Substitutions in a minibinder against a bacterial nuclear transport factor 2 family protein

The target, a nuclear transport factor 2 family protein: MGTQVDDEAQILRLDNEWNEAYRGHDRAPLAHILAEDFTGWTALNEPISKALLMINPSGHEVVKSVTFSEQLVRVFGDTGISRGRLRLGLEDGRIVIDQRFLRVWARRDGVWRAVSVAVTPVVA

The starting design, a 92-residue minibinder: SIEATFKRLMDLVDNDTPINIPEQDYSNLPPNQQEYFRLNLEVIQRDQRRIAELRAAGGEGALAEAEELKDKIRKKIIFMKLHSLPKPGSPQ

The two are predicted to dock like this:
């Protein structure tokens, strides 16, 4: 049984692991981050599942940089939320994705996992 | 709309048709996102050529590899959707 501060730190660690997974072709770390019943929405109103997020894309990954900021975590018993900003860039430094996320977390059998995500594009 | 462009892209892949998405069909994205889209189209085109090579070679192993690669292309398209900005005035 963790304290609120410990739970917030654990969710933040998982958030960071998730954000770092965008850097390469290996999505295996998401296996322990995402719940089996995870579901979310794209900005284009399409559903997302754990299976889809864990798939390594074909070919060369065109995203070469990942930066994240503006993170905040709140815990409400066995439910948590996190939000932040994720910026993805090409090898030459151009930022091609700039978005804010809201992630929902649940603690089940003593383990925190993400159960949902939504993203909002950051527009100029 | 960019939604229609993604649907067409997925349909071309599903039907094993070499993709041919003109720049006009995604020109309403921000310039850096247009480049992201274009770079991924190049990867998909290369992978479709590889699928054709595997199918021409034949045999159970090569045919299975071709289908696996086709599934990975579908999944790339879904990941591209995750990161697209909606067009102004489009959301619902």
């Amino acid at each position: 049984m963790g304290t609120q501060v410990d739970d917030e730190a654990q969710i933040l660690r998982l958030d960071n692991e998730w954000n770092e997974a965008y850097r390469g072709h290996d999505r295996a770390p998401l296996a322990h981050i995402l719940a089996e019943d995870f579901t979310g929405w794209t900005a284009l109103n399409e559903p997302i599942s754990k299976a889809l997020l864990m798939i390594n894309p074909s070919g060369h990954e065109v995203v070469k940089s990942v930066t994240f900021s503006e993170q905040l975590v709140r815990v409400f018993g066995d439910t948590g939320i996190s939000r932040g900003r994720l910026r993805l860039g090409l090898e030459d430094g151009r930022i091609v994705i700039d978005q804010r996320f809201l992630r929902v977390w649940a603690r089940r059998d003593g383990v925190w996992r993400a159960v949902s995500v939504a993203v909002t594009p950051v527009v100029a | 709309s960019i939604e229609a462009t993604f649907k067409r892209l997925m349909d071309l892949v599903d039907n094993d048709t070499p993709i041919n998405i003109p720049e006009q069909d995604y020109s309403n994205l921000p310039p850096n996102q247009q480049e992201y889209f274009r770079l991924n189209l190049e990867v998909i085109q290369r992978d479709q050529r590889r699928i054709a090579e595997l199918r021409a070679a034949g045999g159970e192993g090569a045919l299975a590899e071709a289908e696996e690669l086709k599934d990975k292309i579908r999944k790339k398209i879904i990941f591209m959707k995750l990161h697209s900005l909606p067009k102004p005035g489009s959301p619902q």

The site on the target is made of helix, strand and loop segments, with many nonpolar side chains and a few charged ones. In the starting design, helix 1 of the binder rests against target L44. Helix 2 covers target V62, V63, L90 and V96 and forms a salt bridge with target R94. Helix 3 runs along target Y22, T42, L52, L53, I55, P57, S58 and I97 and forms a salt bridge with target E46, and the loop after it reaches target P121.

None of these binders has been made or assayed, so all structures and outcomes are predictions. Each trial alters the incumbent, the best design so far, and every substitution is in the binder.

Trial 1. What does K72F+L85P do to the starting design? Result: The calculation rates the two about equally, and the starting design remains the incumbent. In helix 3, F72 keeps the lysine's contact with target S58 and adds target P57. In the following loop, P85 meets target P121 just as the leucine does.

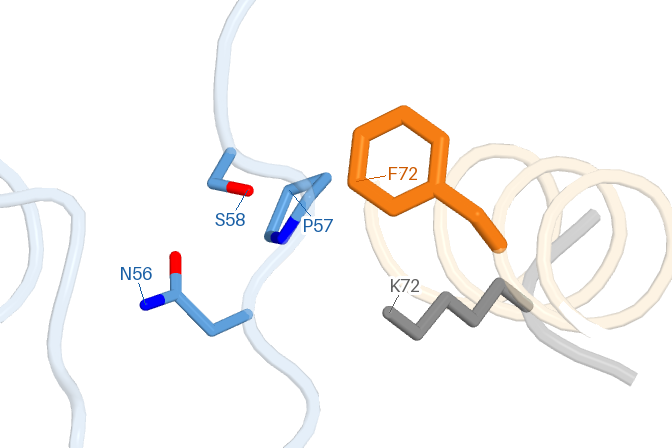
K72F beside target N56, P57 and S58, with the old side chain gray, the new one orange and target residues blue. Dashes in these pictures mark polar contacts in a single prediction; the description keeps to bonds found in a majority of the models.

Trial 2. How does Q33W+L82P fare? Result: It is disfavored by the calculation. In the incumbent, Q33 of helix 2 grazes target V96 and I97, and L82 of helix 3 lies against target T42. The variant cannot be placed reliably, so its contacts are unknown. Proline lacks a backbone hydrogen-bond donor and may unsettle the end of helix 3, though the tryptophan could also be responsible.

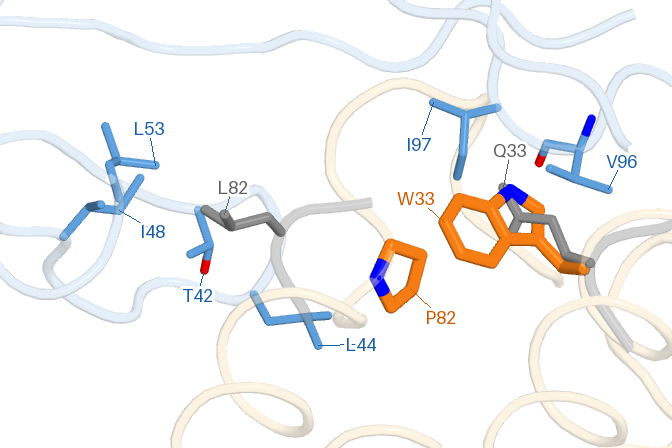
Q33W+L82P overlaid on the incumbent's pose, near target T42, I48, V96 and I97.

Trial 3. What happens with E35K+L82E? Result: The modelled interface deteriorates. The incumbent's E35, in helix 2, forms a salt bridge with target R94, and its L82 touches target T42. No dependable pose emerges for the variant. Lysine would be expected to repel the arginine, and glutamate would bring a charge into largely nonpolar surroundings, so either could contribute.

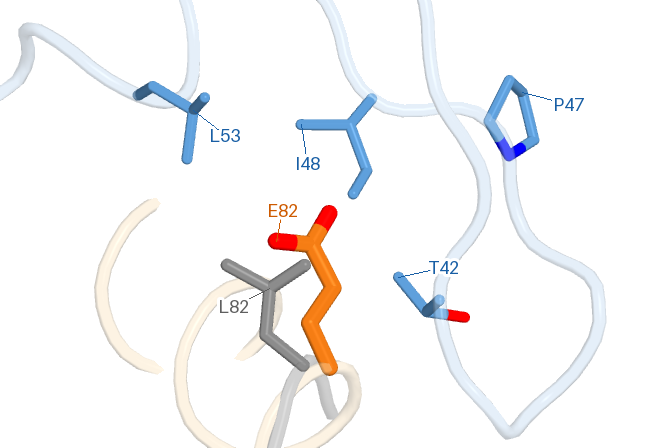
L82E superimposed on the incumbent's pose, with target T42, I48 and L53.

Trial 4. How does E35W+K72Y compare? Result: The calculation disfavors the pair. Tryptophan cannot reproduce the salt bridge from binder E35 to target R94, and tyrosine replaces a lysine lying against target S58. The new contacts are uncertain. Since an aromatic ring at binder position 72 is tolerated in trial 1, losing E35 seems the likelier cause.

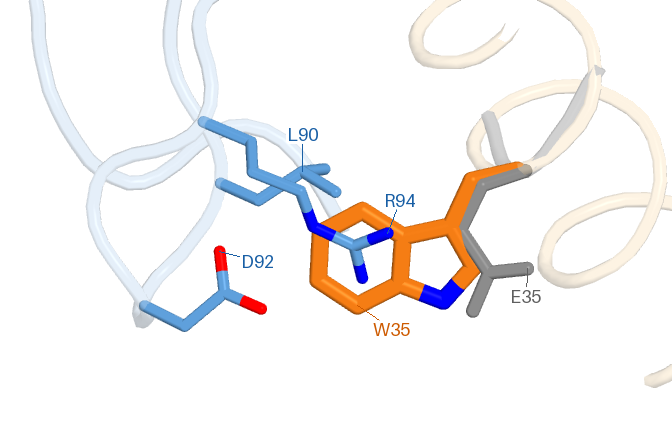
E35W overlaid on the incumbent's pose, beside target L90, D92 and R94.

Trial 5. What comes of N32W+Q33Y, at adjacent positions in helix 2? Result: This variant is disfavored. The incumbent's N32 touches target R94 and V96 and hydrogen-bonds to the backbone of target I95, while its Q33 skims target V96 and I97. Two large rings may be hard to fit side by side here, but without a trustworthy pose that is conjecture.

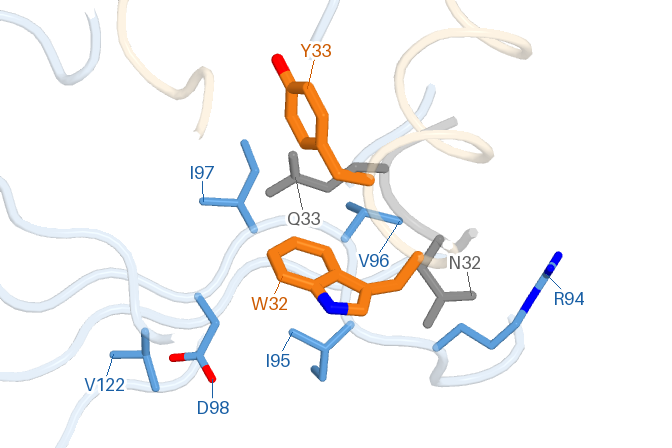
N32W+Q33Y with target R94, I95, V96 and I97.

Trial 6. What is the effect of N32Y+K76S? Result: The modelled interface holds about level, and the incumbent stays. Binder Y32 loses the hydrogen bond to target I95 and only brushes target V96. In helix 3, S76 exchanges contact with target S58 for target P57 and a hydrogen bond to the backbone of target G59. Binder V43 and R46 also engage target E61, so gains may offset losses.

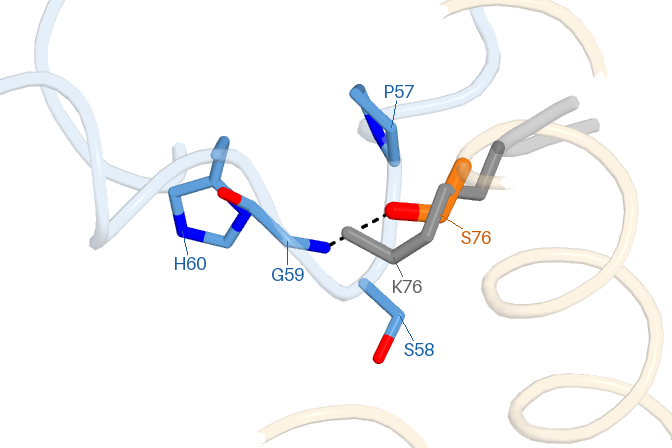
K76S beside target P57, S58, G59 and H60.

Trial 7. Where does H83F+P86E stand? Result: The calculation has no clear preference, and neither substitution is kept. At the end of helix 3, F83 retains the histidine's contacts with target Y22 and I97, adds target L88 and Q99, and hydrogen-bonds to the latter through its backbone. Binder E86 lightly touches target A43, where the loop proline has no lasting partner. The added contacts bring no evident predicted gain.

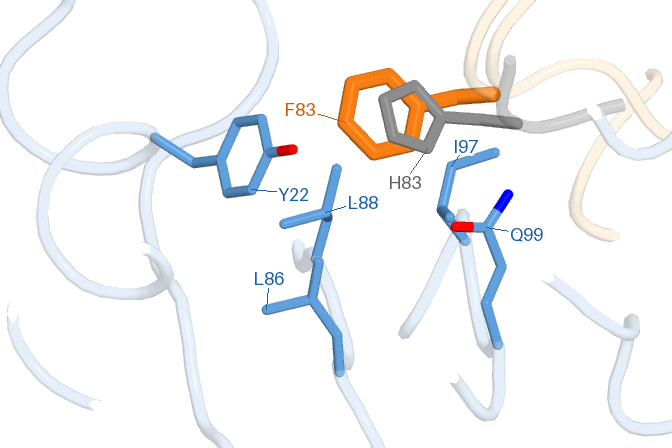
H83F among target Y22, L88, I97 and Q99.

Trial 8. What does E3L+K81R do? Result: The modelled interface improves greatly, and this variant becomes the incumbent. In helix 1, L3 keeps the contact with target L44 and extends to target E46. In helix 3, R81 preserves the salt bridge to target E46 but leaves target L44. Leucine plausibly suits its nonpolar neighbor better and removes a negative charge near the target's glutamate, although the substitutions are not tried separately. Elsewhere, binder R46 and K72 gain salt bridges to target E61, while binder D47 brings a like charge close to it.

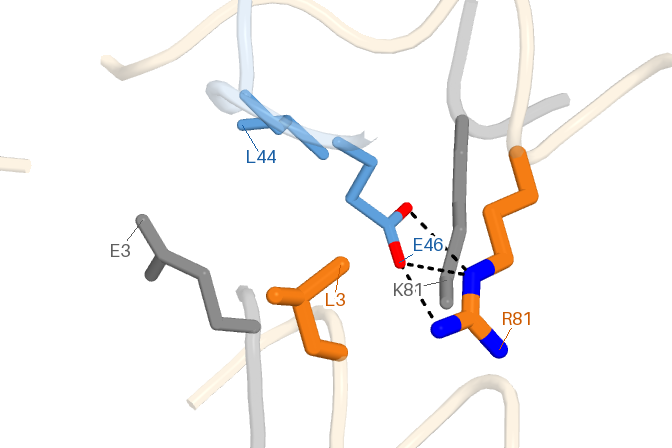
E3L+K81R with target L44 and E46.

Trial 9. How does F79M+H83F fare? Result: It is disfavored by the calculation. In the new incumbent, F79 of helix 3 sits among target Y22, P57, G59, H60 and L88, whereas M79 reaches only target I55 and P57. Binder F83 adds nonpolar contacts but gives up the histidine's side-chain hydrogen bonds to target Y22 and Q99. The salt bridges from binder R46 and K72 to target E61 also disappear. Trial 7 tolerates H83F, albeit in the starting design, which points tentatively to F79M.

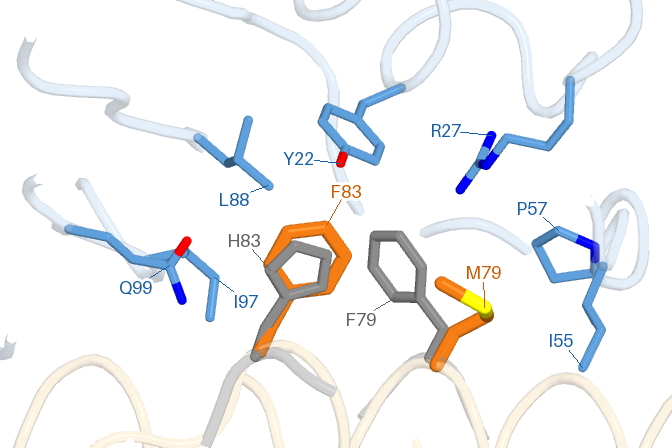
F79M+H83F near target Y22, I55, P57, L88 and Q99.

Trial 10. What about I2F+H83Y? Result: The modelled interface deteriorates sharply. In helix 1, I2 leans on target L44, but F2 finds no consistent partner. Binder Y83 still hydrogen-bonds to target Y22 and touches target I97, yet loses the bond to target Q99, and binder F79 parts from target Y22. The loss could arise at either position or both.

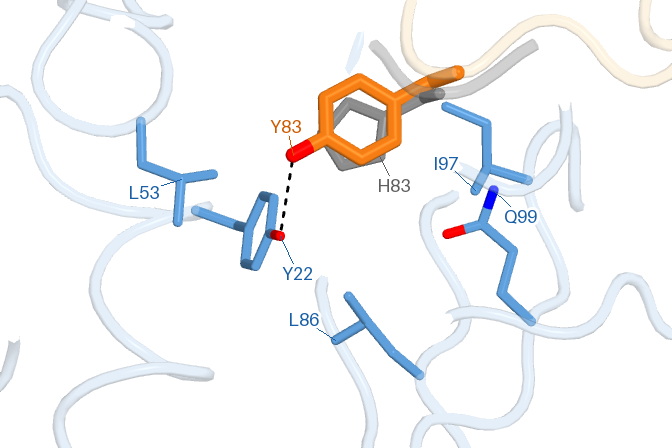
H83Y with target Y22, I97 and Q99.

Trial 11. How does I2Y+F79M compare? Result: The calculation disfavors it. Binder Y2 maintains the contact with target L44, but M79 keeps only target P57 from the phenylalanine's surroundings. Binder L3 and S84 also lose target L44, and L3 loses target E46. Together with trial 9, this suggests that flexible methionine fills the space less well than a broad ring.

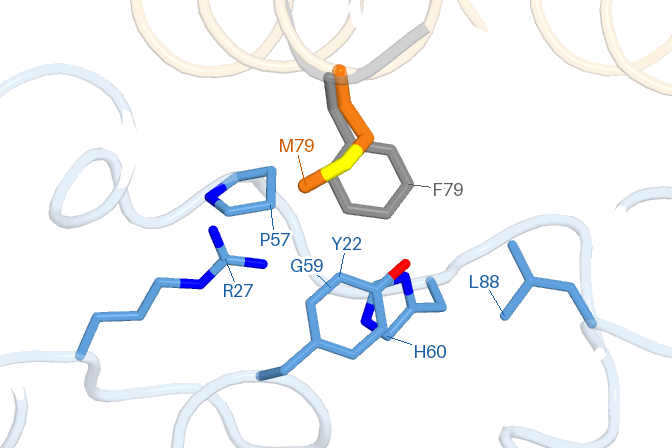
F79M beside target Y22, P57, G59, H60 and L88.

Trial 12. What follows from K76R+L82P, both in helix 3? Result: The pair is strongly disfavored. The incumbent's K76 hydrogen-bonds to the backbone of target S58 and pairs with target E61, while its L82 rests on target I48. The variant has no reliable placement. Arginine conserves the charge, so a helix-distorting proline, also present in trial 2, is the more natural suspect.

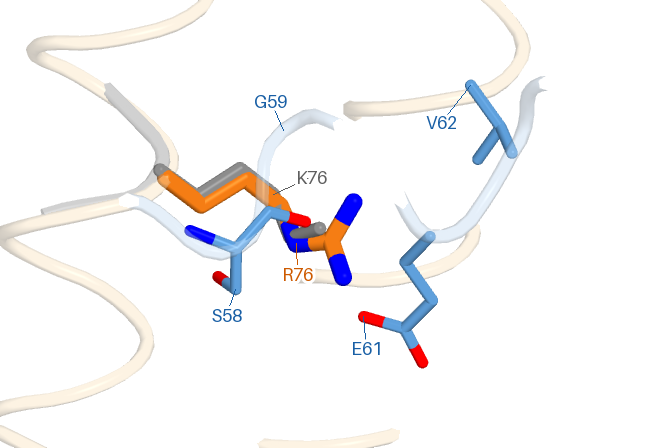
K76R superimposed on the incumbent's pose, near target S58, G59 and E61.

Trial 13. What happens with K75H+R81H? Result: The modelled interface deteriorates severely. In the incumbent's helix 3, K75 lies along target I55 and R81 forms the salt bridge with target E46. Histidine is shorter than either and mostly uncharged at neutral pH, so it may serve neither role. The variant's pose is too uncertain to confirm this.

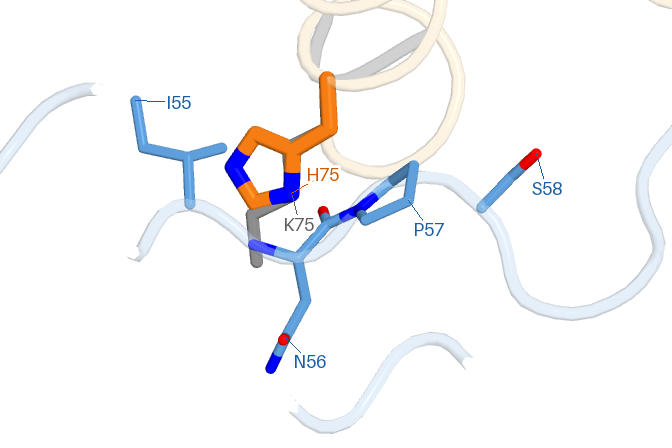
K75H with target I55, N56, P57 and S58.

Trial 14. Where does R46N+H83I stand? Result: This combination is disfavored by the calculation. In helix 2, N46 loses the arginine's salt bridge to target E61, and binder K72 loses its own. Binder I83 touches target I97 but cannot make the histidine's hydrogen bonds to target Y22 and Q99. Either set of missing polar interactions could account for the decline.

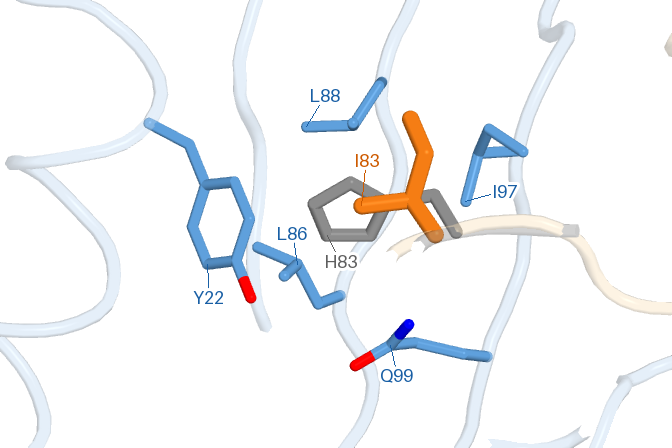
H83I among target Y22, L88, I97 and Q99.

Trial 15. What is the effect of Y36L+L85S? Result: The calculation strongly favors it, and it becomes the incumbent, with E3L+K81R retained. In helix 2, L36 stays against target V62, V96 and I97, giving up target V63 and the tyrosine's hydrogen bond to the backbone of target G59. Binder S85 keeps target P121 but leaves target A43 and Q99. Meanwhile, binder F79 trades target Y22 for target V63, and binder R81 settles against target E46. Smaller side chains may let the helices seat better, but the contacts alone do not explain so large a gain.

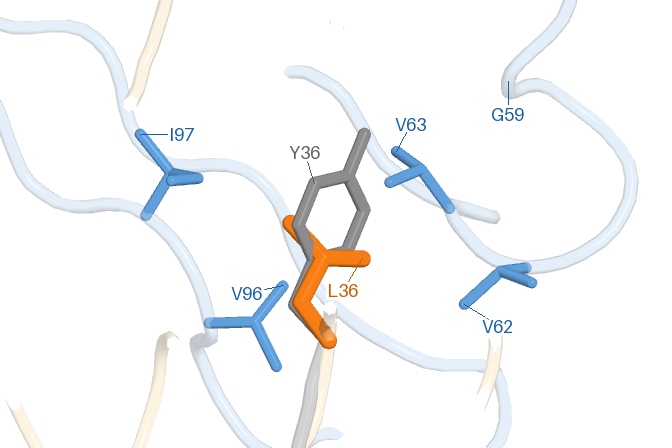
Y36L beside target G59, V62, V63, V96 and I97.

Trial 16. What comes of K72T+L82W? Result: The modelled interface deteriorates. Binder K72 hydrogen-bonds through its backbone to target S58, which T72 merely grazes. Binder W82 keeps target I48 and adds target L53, while binder P88 loses target V123. The larger ring's extra contact apparently does not make up for the losses, and its bulk may itself be a cost.

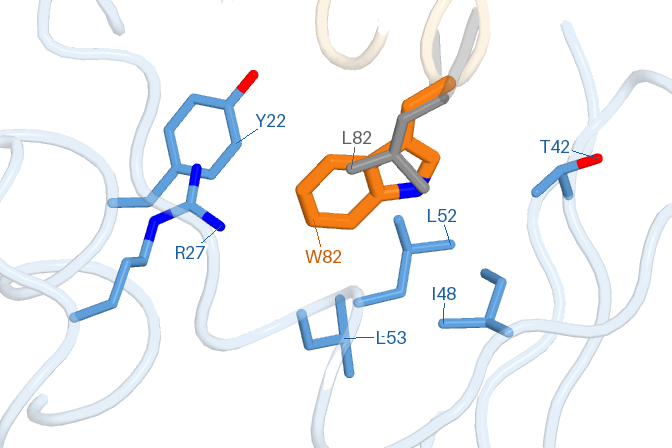
L82W with target T42, I48, L52 and L53.

Trial 17. How does Q33I+L36F fare? Result: It is disfavored by the calculation. Both helix 2 positions keep their partners, with I33 against target I97 and F36 against target V62, V96 and I97. Binder N40 and Q92 gain contacts, but binder F79 loses target V63. That contact appears with Y36L+L85S, hinting that a ring at binder position 36 hinders the seating of F79.

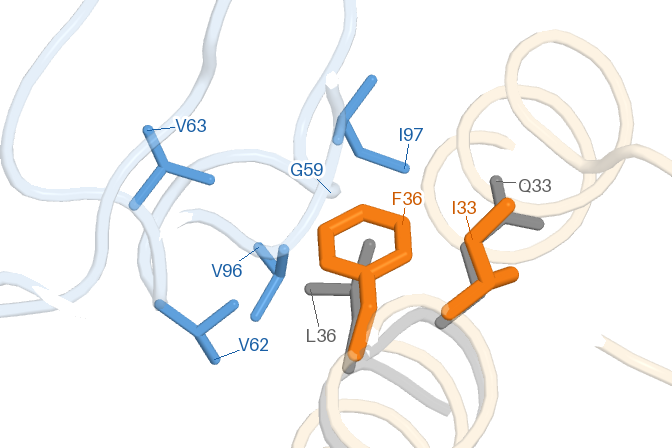
Q33I+L36F near target V62, V63, V96 and I97.

Trial 18. What does L36P+N40E do? Result: The modelled interface deteriorates greatly. The incumbent's L36 covers target V62, V96 and I97, and its N40 just reaches target V62. No credible pose is found for the variant. Proline probably distorts helix 2 while removing the leucine's nonpolar contacts, and a new charge beside a valine may add to the cost.

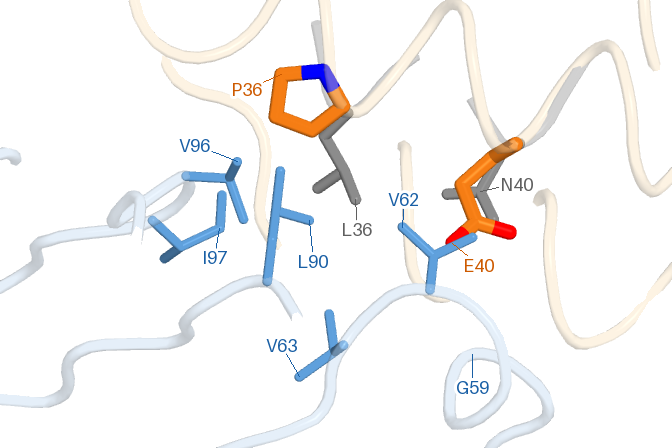
L36P+N40E overlaid on the incumbent's pose, with target V62, V63, V96 and I97.

The best design overall carries E3L+Y36L+K81R+L85S. The calculation favors it by a wide margin over the start, and its interface is predicted with confidence.

Its sequence: SILATFKRLMDLVDNDTPINIPEQDYSNLPPNQQELFRLNLEVIQRDQRRIAELRAAGGEGALAEAEELKDKIRKKIIFMRLHSSPKPGSPQ

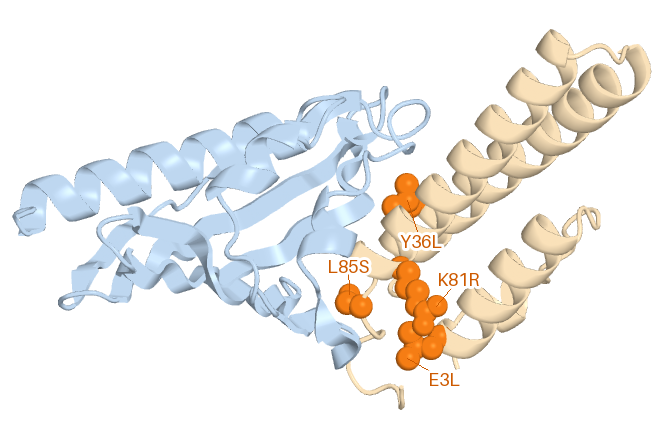
The whole final complex, with the target pale blue, the binder pale orange and side chains that differ from the start as orange spheres.

What does this target want from a binder? Because the substitutions come in pairs, preferences at single positions are inferences. The predictions favor medium-sized aliphatic side chains on the nonpolar patches: binder I2 and L3 at target L44, binder L36 at target V62, V96 and I97, and binder L82 at target I48. They favor phenylalanine over methionine at binder position 79, beside target V63 and L88. Histidine suits binder position 83, where it both touches and hydrogen-bonds to target Y22, and a small serine suffices at binder position 85.

Around these contacts, the predictions favor complementary charges, with binder E35 facing target R94, binder R46 facing target E61 and binder R81 facing target E46. They argue against removing or reversing those charges, placing proline in helix 2 or 3, putting a charge or a bulky ring at binder position 82, and crowding rings into binder positions 32 and 33 together. At binder position 36, they lean toward leucine over either aromatic side chain tried.